# Single-residue changes in a minibinder against an Armadillo-like helical domain-containing protein

The target is an Armadillo-like helical domain-containing protein from Gnathostomata.

Target sequence: MISDSQRFLGFQEDQAERDKKVLEVVRSNYDTLTLKLQDGLDQYERYSEQPKEAAFFKELVRSISLNVRKNLAVNTLSQEILLKEFSTIS

Starting binder sequence: MSAEEYFERLLREFRRETREADRELIEKFQELLNVLESDEPSSEKFRRMFDIVREIQETEERESETVREFRREVRRAIREVLRELREEES

A model of the two together, with the target as the first chain:
């Protein structure tokens, strides 16, 4: 007979797998958007009447895009680590 | 409340809050691209793009805090389970 803890972990692992698939779509959309955005910002800088301000803005967007991308990965990993830790003490 | 019920609540809240923040970030990056590609005057375009970047930073900061809070709460729950096990052994 499966224990209540084993049923709980099985359910949570299923939910984590569904959430992981959602996050894969989010990552794909995000990567597409940021590539298009960088191409657009390159053109904006090229034709800007104030190229130093455009370059600063382009770098700012690149920096925040990298932070957002990093957080997407951390959120997925956090669930997996914590479910594993919970399973070891059950 | 059982450790399993508490952990389930933390996971449910974490998934909901992070998925909502991720959706907001995608929408804001899409909005930024739309403004960049628009025919609006350069000064208005620049102002709108800066406002959107500020909003992205705010959303990213909220998500980062949500992740940190989730990690703190899980670590606290693990410590409590371990403390209870030691009391049973004494």

All structures described here are predictions, and every binding outcome is inferred from them rather than measured.

1. If isoleucine 26 in the binder's first helix is changed to tyrosine, the mutant is predicted to bind about as strongly as the template, meaning the best design so far (here, the starting sequence). Ile26 contacts target Val26, Tyr30 and Leu33. The tyrosine keeps the last two and trades Val26 for Asn29, which suggests that an aromatic ring can cover this patch about as well as a branched aliphatic chain. The change is not kept.

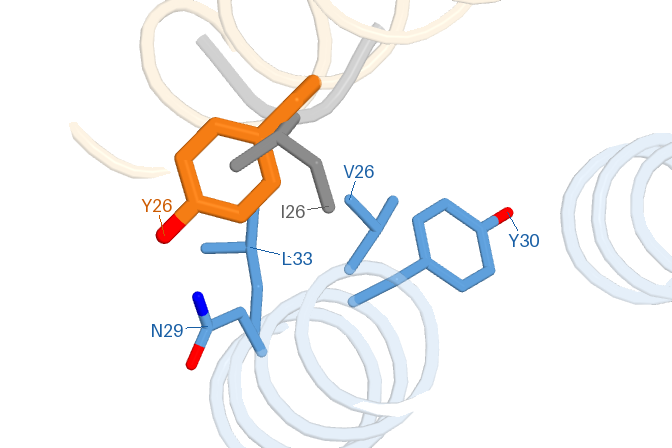
Isoleucine 26 (gray) to tyrosine (orange), with target Val26, Asn29, Tyr30 and Leu33 in blue. Dashes in these pictures mark polar contacts in a single prediction; a bond that most other predictions lack is treated as absent in the text.

2. With methionine 49 changed to leucine in the second helix, computed affinity declines relative to the template. Leu49 retains the methionine's contact with target Phe57 and adds target Tyr44, but binder Phe46 and Phe50 both lose Phe57, and binder Ile56 loses target Ile64. The branched leucine may fit among its neighbors less easily than the flexible methionine, which is retained.

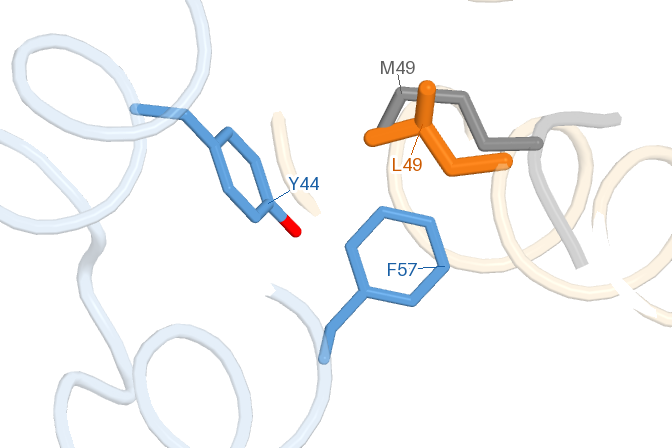
Methionine 49 to leucine, with target Tyr44 and Phe57.

3. Compared with the template, the mutant carrying leucine 33 to arginine shows a loss of predicted affinity. Binder Leu33, in the first helix, lies against target Lys36 and Leu37. Arginine gives up Leu37 and brings its positive charge close to that of Lys36. Repulsion and lost hydrophobic contact probably outweigh a new salt bridge between binder Arg75 and target Glu85. The leucine stays.

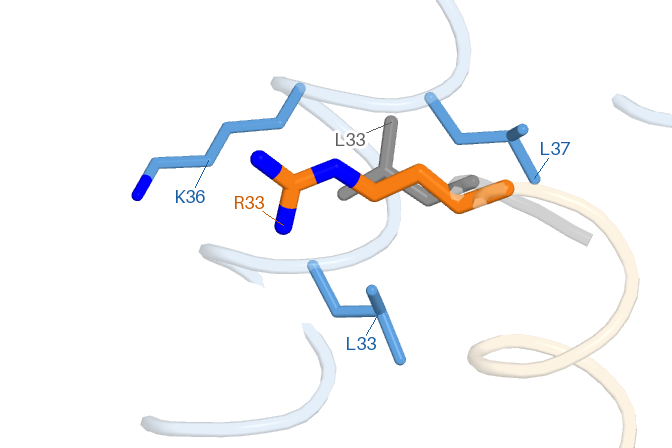
Leucine 33 to arginine, with target Leu33, Lys36 and Leu37.

4. Changing glutamate 4 to serine, near the start of the first helix, appears to have essentially no effect on modelled binding. Glu4 hydrogen-bonds to target Ser5 and touches target Phe8 and Phe86, whereas the shorter serine reaches only Phe8. The hydrogen bond therefore seems to contribute little, as is common where water can substitute for a polar partner. The template is unchanged.

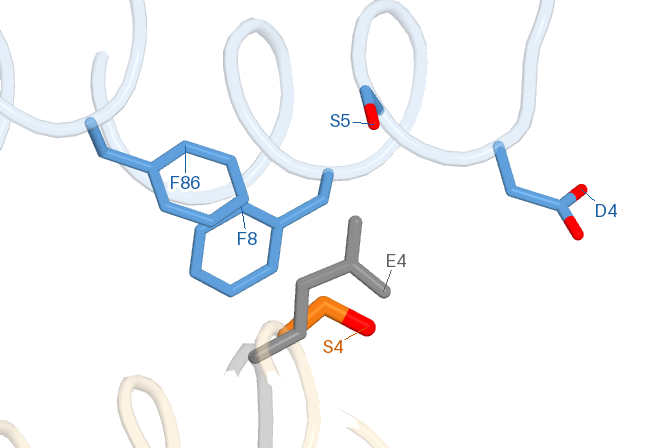
Glutamate 4 to serine, with target Asp4, Ser5, Phe8 and Phe86.

5. After phenylalanine 29 is changed to isoleucine, the binder is expected to show a large loss in affinity relative to the template. From the first helix, the Phe29 ring spans target Tyr30, Leu37 and Val68, while isoleucine meets only Tyr30. Hydrophobic character alone seems insufficient here, and the reach and flat surface of the ring are probably what connect these target residues. Phe29 is retained.

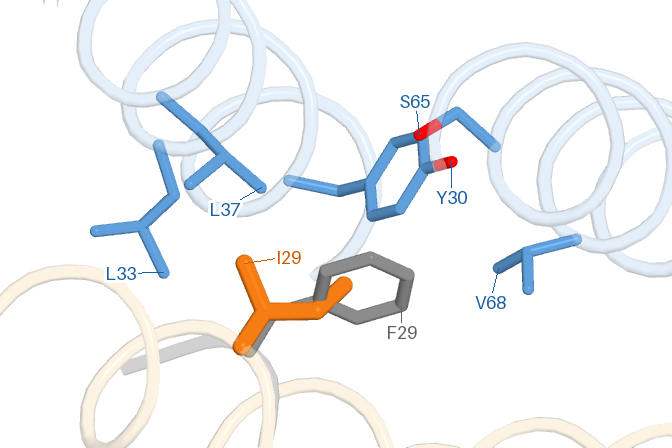
Phenylalanine 29 to isoleucine, with target Tyr30, Leu33, Leu37, Ser65 and Val68.

6. For the mutant carrying glutamate 8 to tyrosine, predicted association with the target is disfavored relative to the template. Glu8, in the first helix, touches only target Phe8, and tyrosine extends this to Leu9, Gln12 and Phe86. However, binder Glu4, Phe14 and Ile78 lose their respective contacts with target Phe8, Asn75 and Glu85. Accommodating the ring may disturb the fit elsewhere, and the change is discarded.

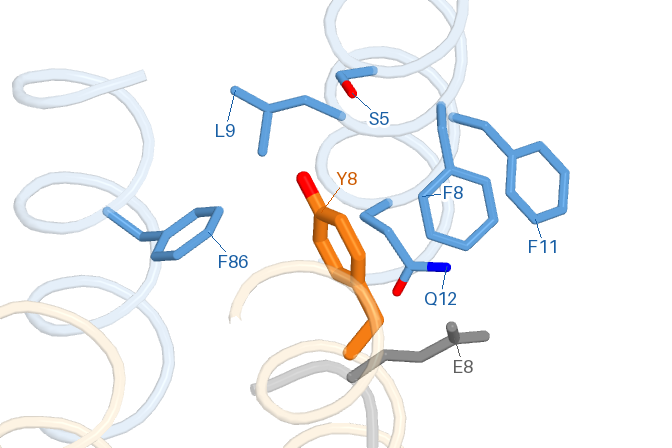
Glutamate 8 to tyrosine, with target Phe8, Leu9, Gln12 and Phe86.

7. If leucine 33 is changed to tyrosine, the mutant is predicted to bind about as strongly as the template. Like leucine, the tyrosine rests against both target Lys36 and Leu37. Taken with the arginine mutant, this suggests that the position accepts a larger side chain provided it keeps the Leu37 contact and places no positive charge beside Lys36. The template keeps leucine.

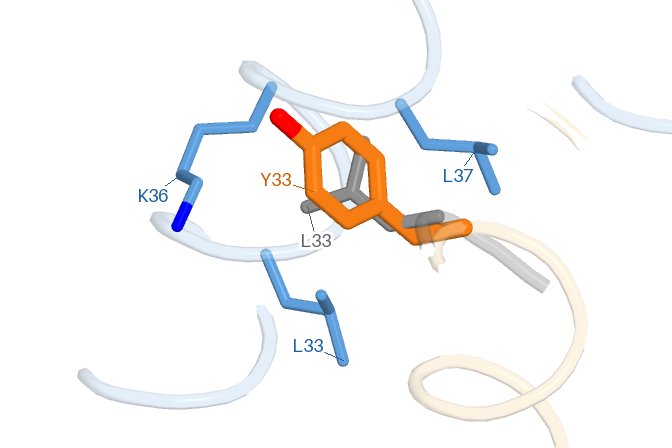
Leucine 33 to tyrosine, with target Leu33, Lys36 and Leu37.

8. With valine 67 changed to glutamate in the second helix, computed affinity is on par with the template. Val67 only grazes target Val74, Asn75 and Ser78, whereas the longer glutamate reaches target Ile81. Binder Phe14 also exchanges target Asn75 for Ser78 and Ile81. Position 67 seems peripheral enough to tolerate a charge without benefiting from it, and the change is not carried forward.

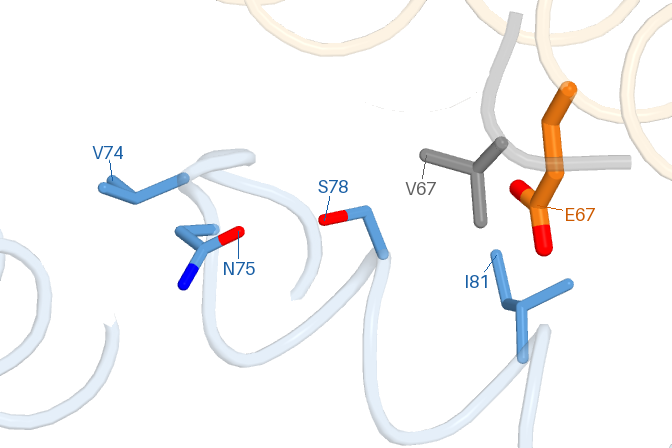
Valine 67 to glutamate, with target Val74, Asn75, Ser78 and Ile81.

9. Compared with the template, the mutant carrying leucine 25 to alanine shows a gain in predicted affinity. Leu25, in the first helix, contacts target Val68, whereas alanine sits against target Tyr30. Binder Phe29 loses target Leu37, but binder Leu36 picks it up, binder Phe46 reaches target Leu41, and binder Lys45 hydrogen-bonds to target Tyr44. The small, helix-favoring alanine may let the binder settle better along this stretch. This mutant becomes the template.

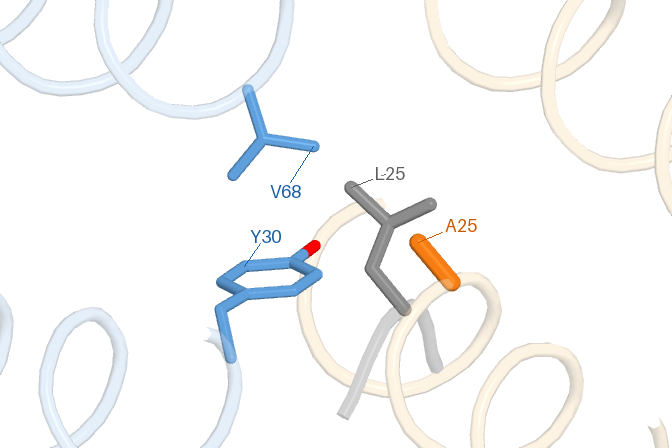
Leucine 25 to alanine, with target Tyr30 and Val68.

10. Changing glutamate 4 to histidine appears to impair modelled binding. Histidine preserves the hydrogen bond to target Ser5 and the contacts with target Phe8 and Phe86, so the local contacts do not explain the result. Nor is loss of the negative charge an obvious cause, since serine is tolerated in the earlier template. Farther away, binder Leu11 and Leu36 lose target Leu82 and Leu37, respectively. Glu4 stays.

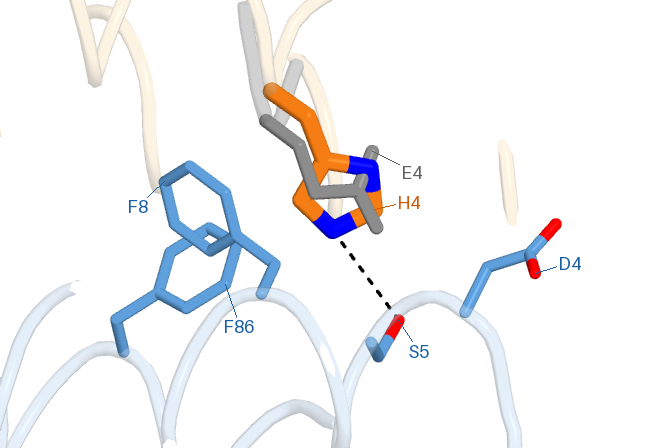
Glutamate 4 to histidine, with target Asp4, Ser5, Phe8 and Phe86.

11. After phenylalanine 14 is changed to leucine, the binder is expected to show a large loss in affinity relative to the template. Phe14, in the first helix, lies against target Asn75 and Gln79, and leucine keeps only Gln79. Binder Phe7 and Leu11 also lose target Leu82. An aromatic face can lie flat against amide groups, and this one may also help seat the preceding helical turns. Phe14 is retained.

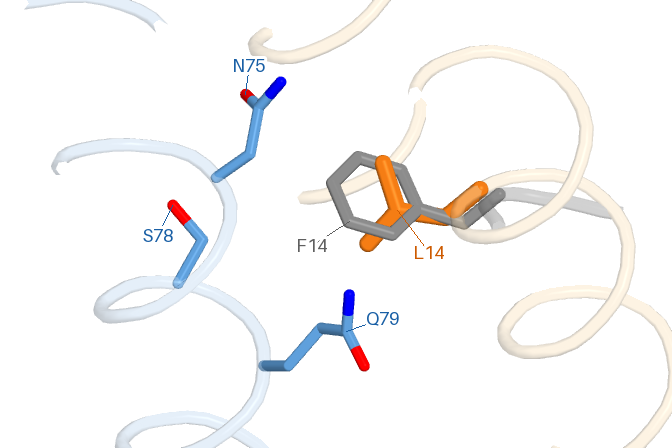
Phenylalanine 14 to leucine, with target Asn75, Ser78 and Gln79.

12. For the mutant carrying phenylalanine 50 to glycine, predicted association with the target is favored over the template. Phe50, in the second helix, contacts target Phe57, which glycine scarcely reaches. Binder Phe46 loses target Leu41, but farther along, binder Glu60 gains a contact with target Ile64 and a hydrogen bond to target Asn67, and binder Glu63 meets target Asn71. Although glycine usually destabilizes helices, removing the ring may let this helix lie closer to the target. This mutant, which also carries Ala25, becomes the template.

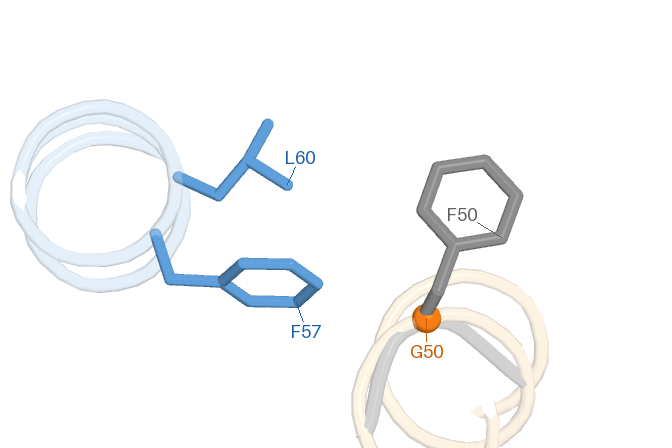
Phenylalanine 50 to glycine, with target Phe57 and Leu60.

13. If valine 74 in the second helix is changed to tyrosine, the mutant is predicted to bind less strongly than the template. Both side chains touch target Leu82, and tyrosine adds a hydrogen bond to its backbone. However, binder Phe7 loses Leu82 and binder Leu11 loses target Gln79, suggesting that the larger ring competes with the first helix for this surface. Val74 stays.

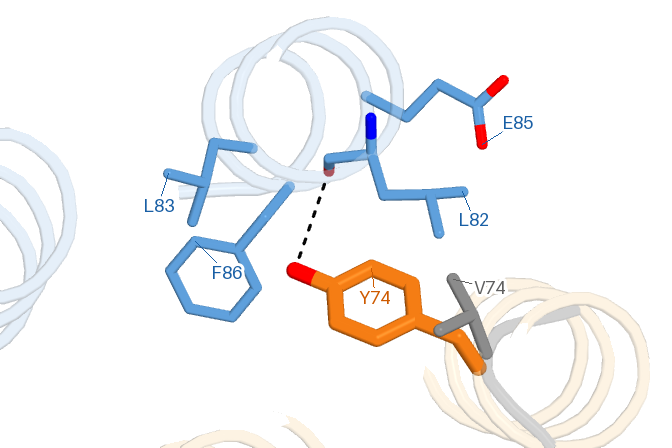
Valine 74 to tyrosine, with target Leu82, Leu83, Glu85 and Phe86.

14. With alanine 25 changed to tryptophan, computed affinity declines sharply relative to the template. The indole contacts target Val68, Asn71 and Leu72 in place of Tyr30, while binder Leu11 loses target Gln79 and Leu82. Alanine is thus favored over both leucine and tryptophan, consistent with a tight space in which bulk hinders the seating of the rest of the helix. Ala25 is retained.

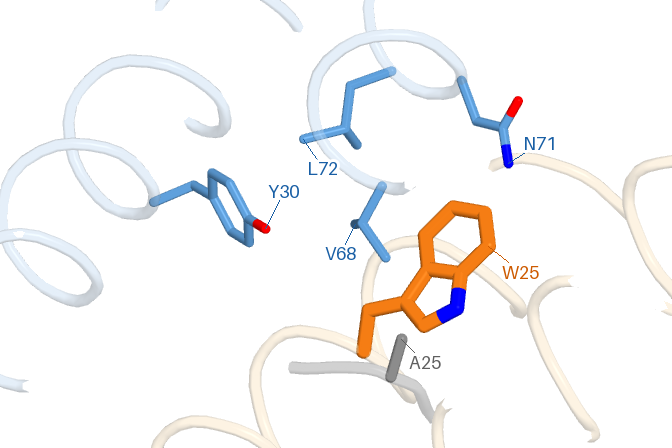
Alanine 25 to tryptophan, with target Tyr30, Val68, Asn71 and Leu72.

15. Compared with the template, the mutant carrying phenylalanine 29 to glycine shows a large loss of predicted affinity. In this template, Phe29 sits among target Tyr30, Leu33, Ile64 and Val68. The mutant cannot be placed reliably on the target, so its contacts are uncertain. Together with the isoleucine result, this points to the ring as a central hydrophobic anchor, and it is kept.

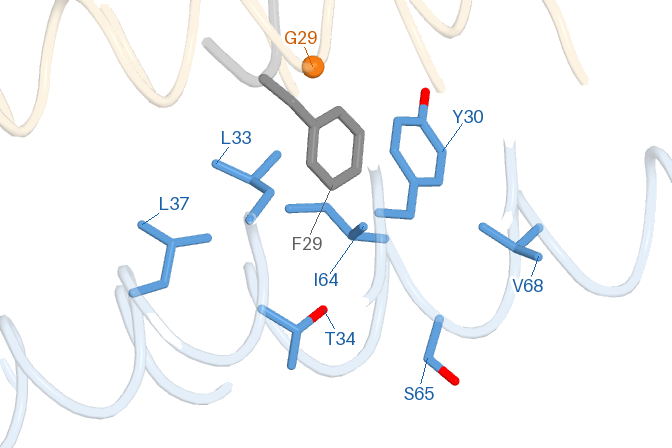
Phenylalanine 29 to glycine, with target Tyr30, Leu33, Leu37, Ile64 and Val68.

16. Changing aspartate 22 to valine in the first helix appears to impair modelled binding severely. Asp22 touches target Val26, and its backbone hydrogen-bonds to target Tyr30. Valine keeps Val26 and adds target Leu72, but the hydrogen bond disappears, as does the contact between binder Ala25 and Tyr30. Because that bond involves the backbone, the effect is probably indirect, with the branched side chain shifting the helix against Tyr30. Asp22 stays.

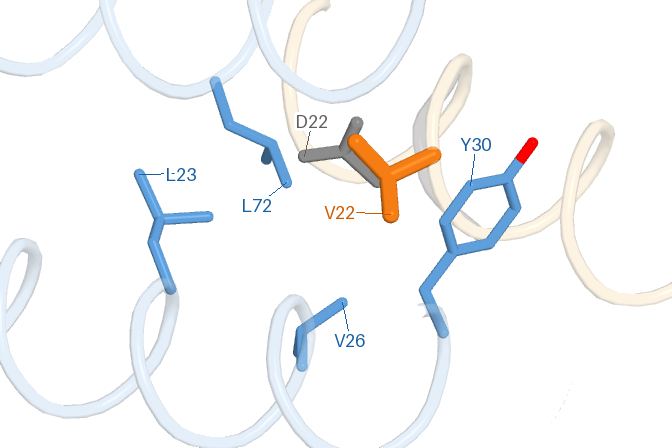
Aspartate 22 to valine, with target Leu23, Val26, Tyr30 and Leu72.

17. After arginine 15 is changed to lysine, the binder is expected to lose affinity relative to the template. Arg15, in the first helix, hydrogen-bonds to target Gln12 and Gln79 and lies against target Gln15 and Asp19. Lysine forms a salt bridge with Asp19 and still touches Gln79, but makes neither hydrogen bond. The multiple donors of the guanidinium group seem to matter beyond its charge, and the change is discarded.

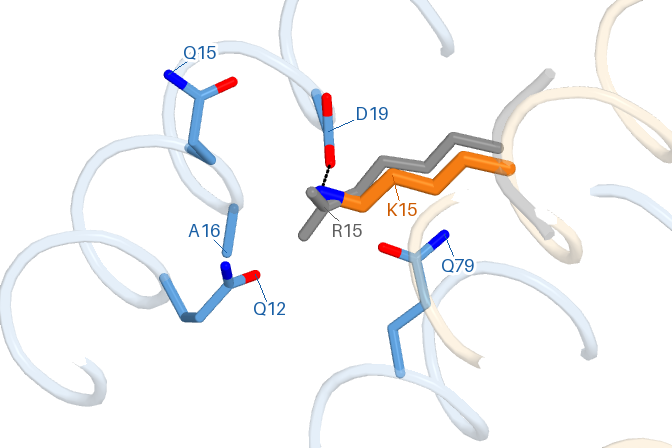
Arginine 15 to lysine, with target Gln12, Gln15, Ala16, Asp19 and Gln79.

The best design overall carries leucine 25 to alanine and phenylalanine 50 to glycine. It is predicted to bind far better than the starting design, and its interface is modelled with confidence.

Final binder sequence: MSAEEYFERLLREFRRETREADREAIEKFQELLNVLESDEPSSEKFRRMGDIVREIQETEERESETVREFRREVRRAIREVLRELREEES

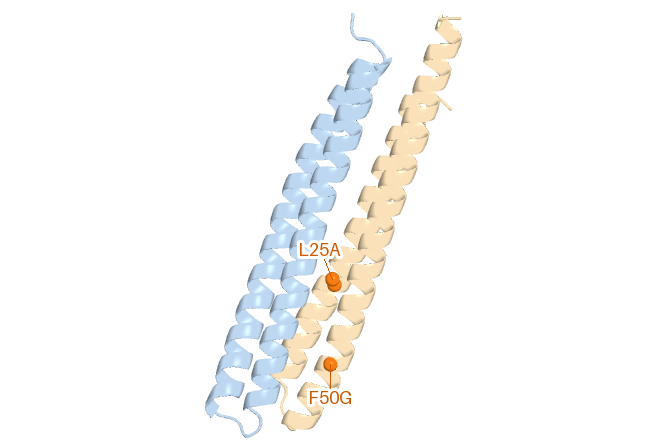
The final complex, with the target in pale blue, the binder in pale orange and the side chains that differ from the start as orange spheres.

Against this target, the predictions favor two long binder helices with aromatic anchors on the first: Phe29 among target Tyr30, Leu33, Ile64 and Val68, and Phe14 across target Asn75, Ser78 and Gln79. Aliphatic replacements are strongly disfavored at both. The predictions also favor arginine at binder position 15, linking target Gln12 and Gln79, and aspartate over valine at position 22, beside target Val26 and Tyr30. An uncharged leucine or tyrosine suits binder position 33, and flexible methionine suits position 49, next to target Phe57.

Small residues are favored at binder positions 25 and 50, where less bulk seems to improve the fit elsewhere. Binder positions 26 and 67 tolerate the changes tried, and position 4 accepts serine but fares worse with histidine. The predictions argue against a positive charge beside target Lys36 and against large rings at binder positions 8, 25 and 74, where new local contacts come with losses along the rest of the interface.